# Side-chain replacements in a minibinder against a YdhG-like protein

The target is a YdhG-like domain-containing protein from Campylobacterales.

Target sequence: MKRTSFEKDINGEYAELFLSVRDFIKICIGNDVKEKYSENITTLYSKEGGFCYIKVKDDYIHIGWFRGRHIADKYNFLFGKGKTIRGQKIYKLDKIARDTIKYYVNKTLIFLFEYNGLKNLKNN

Starting minibinder sequence: EKVNISDIEEKRDPFLNRLIIELIYIINSGNSEEEIKEYIKEDGIFKELYEENKERLIKYIKEIIEDKDELEVYKKVLKDILKVLEEE

Predicted complex (target, then binder):
Amino acid sequence: MKRTSFEKDINGEYAELFLSVRDFIKICIGNDVKEKYSENITTLYSKEGGFCYIKVKDDYIHIGWFRGRHIADKYNFLFGKGKTIRGQKIYKLDKIARDTIKYYVNKTLIFLFEYNGLKNLKNN
Amino acid sequence: EKVNISDIEEKRDPFLNRLIIELIYIINSGNSEEEIKEYIKEDGIFKELYEENKERLIKYIKEIIEDKDELEVYKKVLKDILKVLEEE
């Protein structure tokens, strides 16, 4: 049986940071958050849609925001050239990290509510 | 005839769906086959995710293509994607 990325991360050198980041994101998303484990990443989502993936990389937690390109990045912390996905690096779960994560979760939630509303109206 | 990206969404595997969406955007941008290959090879998030998940993604796409309940317009798009991914 191949180990999941989650199992590797929680047994690795940065397990405490990984778990604290993962738990904080789940708190920001709320009660309906679900996790899907794979060989390479851990995904956080709800029935409204996907939020992000997470993994330990080098000495930080890599968060990949699924809709990062479509979020106004007022903190200018997002990186990457994906068509929708943008990355965030968390070296320490300090106040700035918590504020930015909360912001990105909230913008994703707004995006998902708008998407679901448009689908119900069938305008696109 | 177009695939609505919101309809691809959260069923099955949210992460692999996100990778499919990335590829749909690249293809729909009118890029040549060479430009698409260069985008995949660029240093950054997508290159790393693709390289780590390529086999899973290809298998996943093939399973969707074989799903009798899935929309034919989506399967057509997935076949185009599969062609790009399976090139050497």

All structures and binding changes described here are computational predictions, not experimental observations.

## Variant 1

Q: With the starting design as the baseline, what does E42W do in a binder loop?

A: The variant is predicted to bind worse. Binder E42 only grazes target K81, so there is little direct contact to lose. With tryptophan, the binder has no reliable placement on the target. Added bulk or lost negative charge could be responsible, but the contacts do not settle it.

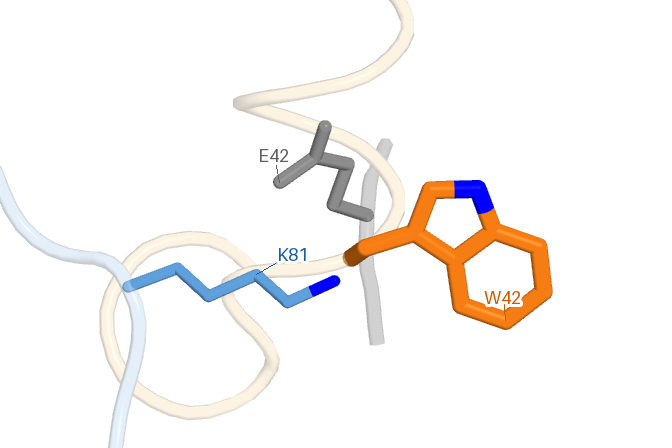
E42W is overlaid on the baseline pose near target K81, with the old side chain gray, the new one orange and target residues blue. The close-ups each come from a single predicted structure, whose polar contacts are dashed; the text follows the consensus of the predictions, so the two can differ.

## Variant 2

Q: What happens when L49W puts a larger side chain on binder helix 4?

A: Predicted affinity decreases, and the baseline stays. Binder L49 rests against target Y53, an aromatic residue on a strand. Tryptophan is also hydrophobic, but its rigid double ring may not fit where leucine does. This is an inference, since the variant's pose is uncertain.

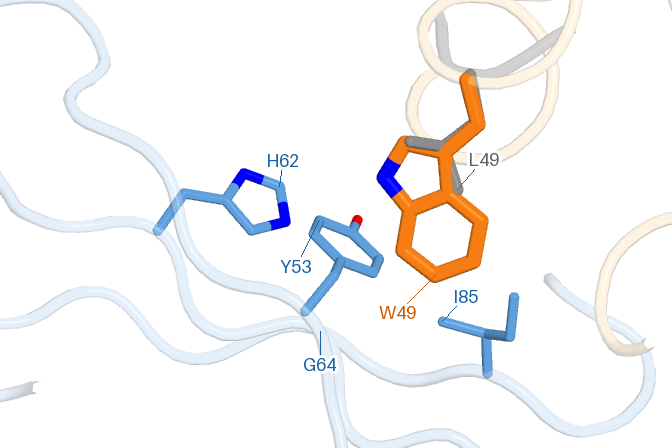
L49W is overlaid on the baseline pose among target Y53, H62, G64 and I85.

## Variant 3

Q: How does S6E+R18L, on binder helices 1 and 2, fare?

A: The calculation disfavors it, and gives no trustworthy pose. In the baseline, binder S6 lies against target Y115 and K119. Binder R18 touches target F66, R67 and I85 and hydrogen-bonds to T84. Leucine would relieve the repulsion from target R67, but its side chain cannot form that bond. This pair alone cannot show which replacement is costly, and neither is kept.

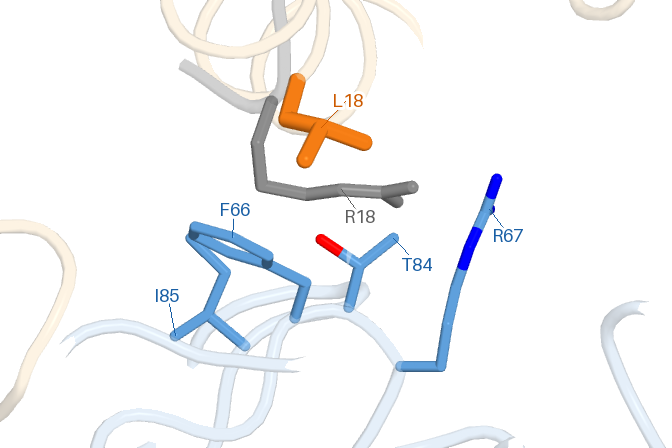
R18L is shown with target F66, R67, T84 and I85.

## Variant 4

Q: What follows from D13W+Y25T, which adds an aromatic ring to a binder loop and removes one from helix 2?

A: Predicted affinity is about unchanged, so the baseline stands. Originally, binder D13 contacts target K36, and binder Y25 contacts target K83 and T84. The variant sits differently: its W13 skims target K83, while its T25 meets target Y45. A similar result in a different pose does not show that the old contacts are dispensable in the original one.

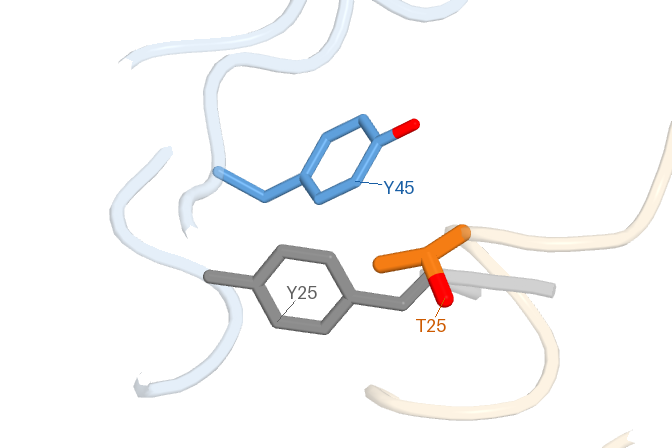
Y25T is shown beside target Y45, with the old binder overlaid on the variant's pose.

## Variant 5

Q: What is the effect of S6E+I26V, on binder helices 1 and 2?

A: This variant is predicted to bind far better and becomes the baseline. Where binder S6 touched target Y115 and K119, E6 lies against target F111 and Y115 and forms a salt bridge with R67. Binder V26 keeps the contact that isoleucine made with target K83. Elsewhere, binder N4 and D7 gain hydrogen bonds to target Y115, and D7 gains a salt bridge with target K119.

Glutamate's reach and charge plausibly help seat helix 1, although neither replacement is tested alone. Because S6E also appears in variant 3, R18L now looks the likelier liability there.

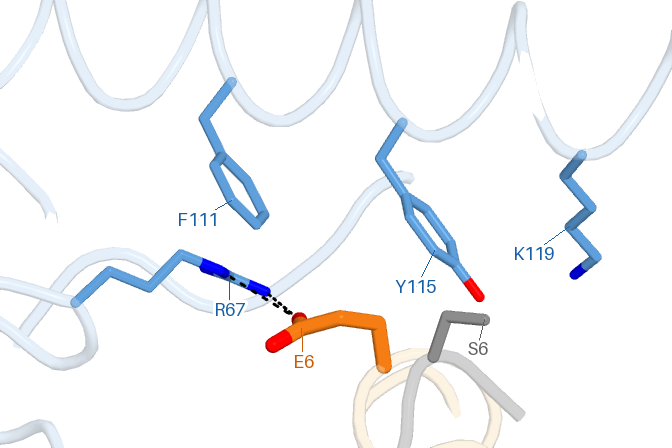
S6E is shown with target R67, F111, Y115 and K119.

## Variant 6

Q: How does the binder respond to two valines on helix 2, F15V+S29V?

A: Predicted affinity decreases sharply, and the pair is dropped. Binder F15 nestles among target I41, T43, Y53 and F66, whereas binder S29 hardly reaches target K83. Valine is probably too short to cover the largely hydrophobic patch under F15, and its branching suits helices poorly. With two replacements and no dependable pose, the blame cannot be divided.

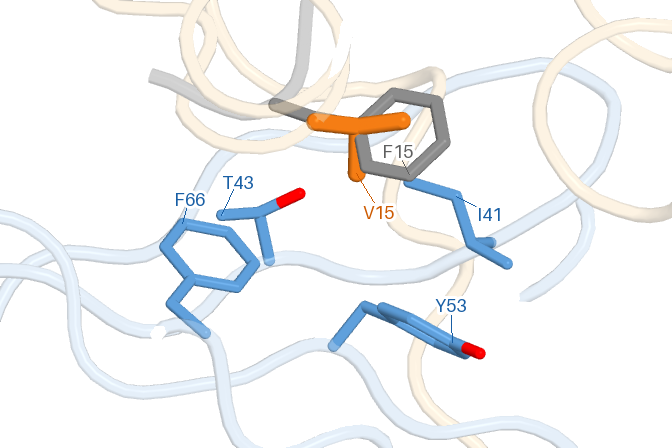
F15V is overlaid on the baseline pose among target I41, T43, Y53 and F66.

## Variant 7

Q: What comes of shortening side chains on binder helices 1 and 4 with E6D+E52S?

A: The calculation strongly disfavors the pair, leaving the pose unresolved and the baseline unchanged. Binder E6 pairs with target R67 and touches F111 and Y115. Binder E52 pairs with target K55 and contacts N40, including through a backbone hydrogen bond. Aspartate keeps the charge but loses reach, and serine loses both, so either salt bridge could suffer.

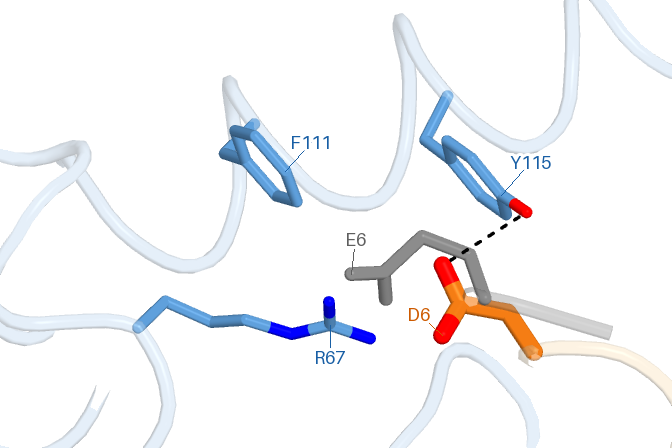
E6D is shown with target R67, F111 and Y115.

## Variant 8

Q: What does D13I+L49V do, in a binder loop and helix 4?

A: It is predicted to bind much worse and is set aside. The baseline places binder D13 against target K36 and binder L49 against target Y53. Isoleucine removes a negative charge beside a lysine, while valine may fall short of the tyrosine ring. Either could matter, but the variant cannot be placed well enough to tell.

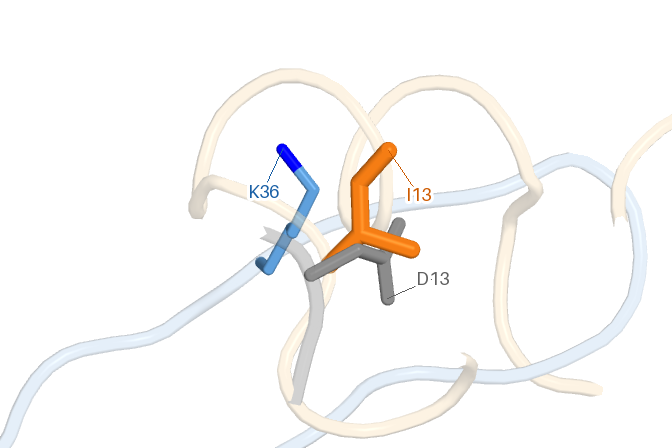
D13I is overlaid on the baseline pose beside target K36.

## Variant 9

Q: How does the single replacement Y25E on binder helix 2 compare with the baseline?

A: Predicted affinity decreases greatly, so tyrosine stays. Binder Y25 lies along target loop residues K83 and T84. Glutamate might seem a natural partner for lysine, yet no clear pose emerges. In the baseline arrangement, the broad ring probably offers packing that a charge cannot replace. Threonine is tolerated here in variant 4, but alongside D13W and in another pose.

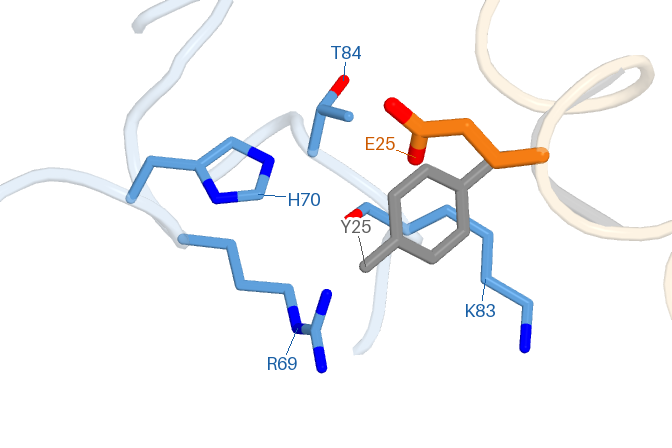
Y25E is overlaid on the baseline pose near target R69, H70, K83 and T84.

## Variant 10

Q: What happens with E9Y+R18K, on binder helices 1 and 2?

A: The pair is heavily disfavored by the calculation and is not kept. In the baseline, binder E9 forms a salt bridge with target R67, touches F66 and hydrogen-bonds to the G50 backbone. Binder R18 hydrogen-bonds to target T84 and the F66 backbone while lying against F66 and I85.

The new contacts are uncertain. Tyrosine gives up the negative charge, and lysine, though still positive, may be unable to bridge two partners as arginine's branched tip can.

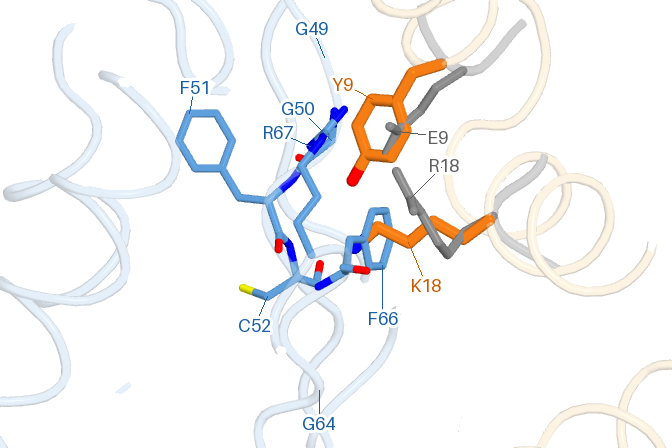
E9Y+R18K is overlaid on the baseline pose near target residues including G50, F66 and R67.

## Variant 11

Q: Where does E22W+Y25D, both on binder helix 2, leave the design?

A: It is predicted to bind far worse, with no credible pose, and the baseline holds. Binder E22 hydrogen-bonds to the backbone of target K83, T84 and I85, and to the T84 side chain. A carboxylate suits such a cluster of donors, and tryptophan cannot accept those bonds. Y25D also removes the ring lying on target K83 and T84, so, given variant 9, the loss cannot be assigned to E22W alone.

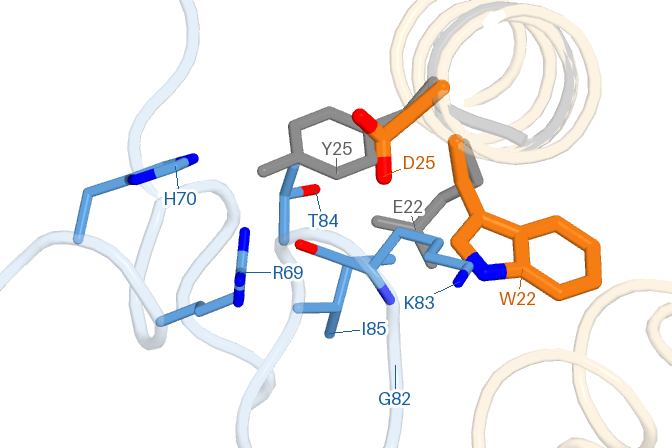
E22W+Y25D is overlaid on the baseline pose with target R69, H70 and G82 through I85.

## Variant 12

Q: What is the result of Y39E+L49P, on binder helices 3 and 4?

A: There is a large decrease in predicted affinity, and neither replacement is retained. Binder Y39 leans on target K83 and hydrogen-bonds to its backbone, while binder L49 meets target Y53. Glutamate lacks tyrosine's ring and hydroxyl, and proline may distort helix 4. Both explanations remain tentative without a reliable structure of the complex.

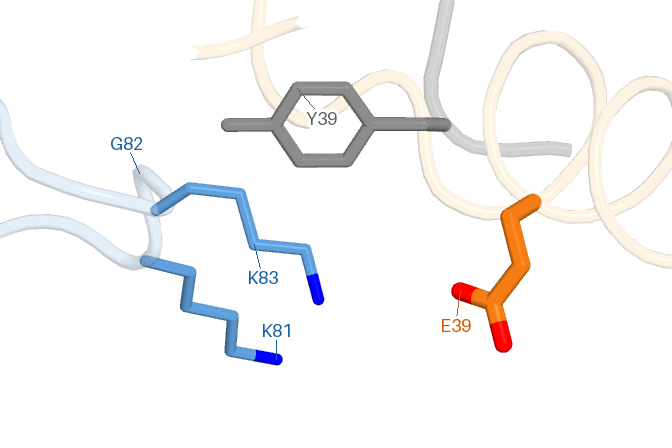
Y39E is overlaid on the baseline pose beside target K81, G82 and K83.

## Variant 13

Q: What does reversing two binder charges with E9K+R18D do?

A: The calculation strongly disfavors it and finds no settled pose, so the baseline remains. On helix 1, lysine would face target R67 with a like charge where binder E9 makes a salt bridge. On helix 2, aspartate might attract that same arginine, but is probably too short to reproduce binder R18's bonds to target F66 and T84. Each of these R18 replacements comes with a second change, so its own cost is unknown.

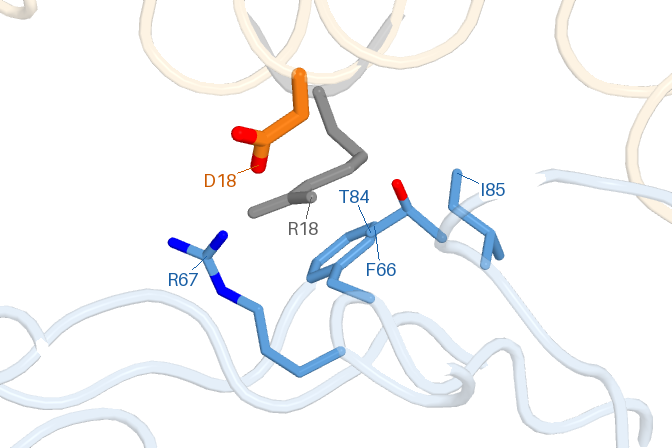
R18D is shown with target F66, R67, T84 and I85.

## Variant 14

Q: How does D7P+E10Y, within binder helix 1, fare?

A: This variant is predicted to bind much worse and is discarded. Binder D7 and E10 both form salt bridges with target K119, and D7 also hydrogen-bonds to target Y115. The variant's placement is unclear, but both negative charges are gone, and proline may disturb the helix as well.

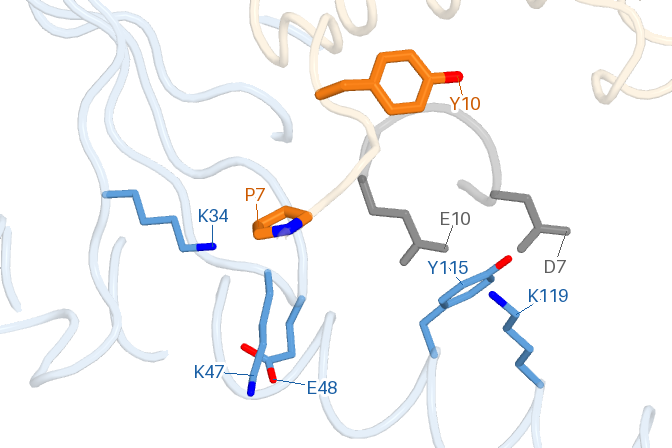
D7P+E10Y is overlaid on the baseline pose with target K34, K47, E48, Y115 and K119.

## Variant 15

Q: What does the charge reversal R56E do on binder helix 4?

A: Predicted affinity increases, and R56E joins the baseline. Arginine and glutamate alike only brush target S38. Elsewhere, binder P14 gains contact with target T43, and binder N4 loses its hydrogen bond to target Y115. These contacts do not explain the gain. Longer-range attraction to the target's many basic residues is one possibility.

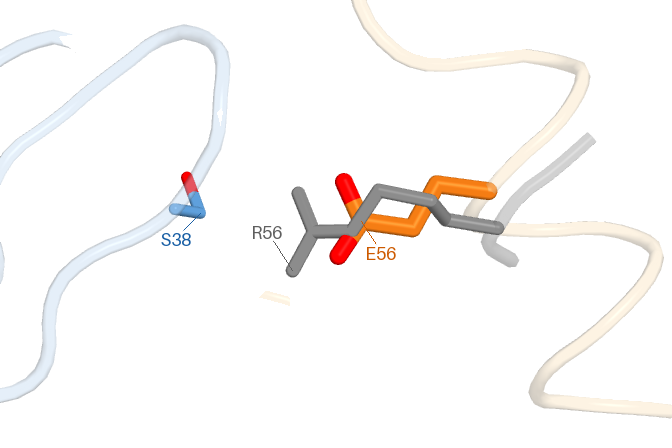
R56E is shown beside target S38.

## Variant 16

Q: What follows from S29E+D69E, on binder helix 2 and in a loop?

A: The calculation favors the pair, and both replacements are carried forward. Binder S29 scarcely reaches target K83, whereas E29 forms salt bridges with target R69 and K83. Binder position 69 has no lasting target contact before or after. Binder I45 also trades contact with target I85 for F79. The new salt bridges are the likeliest explanation, though S29E is not tested alone.

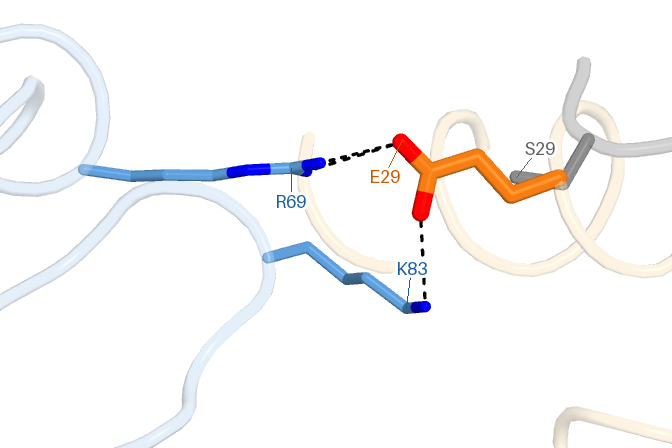
S29E is shown with target R69 and K83.

## What the predictions favor

The best design overall is variant 16, which carries S6E+I26V+S29E+R56E+D69E. It is predicted to bind far better than the start, with a confidently modelled interface.

Final sequence: EKVNIEDIEEKRDPFLNRLIIELIYVINEGNSEEEIKEYIKEDGIFKELYEENKEELIKYIKEIIEDKEELEVYKKVLKDILKVLEEE

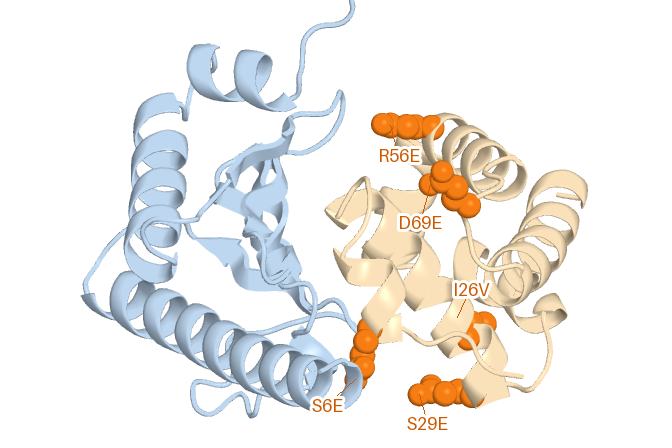
The whole final complex is shown with the target pale blue, the binder pale orange and the side chains that differ from the start as orange spheres.

The predictions favor acidic side chains long enough to reach the target's basic residues. In the final model, binder E9 pairs with target R67, E10 with K119, E29 with R69 and K83, E48 with K57, and E52 with K55. Binder E6 now lies against target Y115 with a backbone hydrogen bond. Glutamate is also favored over arginine at binder position 56, despite little direct contact.

Hydrophobic positions appear to need the proper size. Binder F15 covers target I41, T43, Y53 and F66, binder L49 meets target Y53, and binder P14 and I45 add further packing. The target loop from K83 to I85 is held by the binder's E22 carboxylate, R18 guanidinium group, Y25 and Y39 rings, and V26.

The predictions argue against tryptophan at binder positions 42 and 49, and against glutamate at 25, even beside a target lysine. The paired variants suggest, less directly, that a design should avoid shrinking F15, replacing R18 or E22, removing salt-bridging acids or putting proline into interface helices. Negative charge appears most useful where it can be added without giving up existing packing or hydrogen bonds.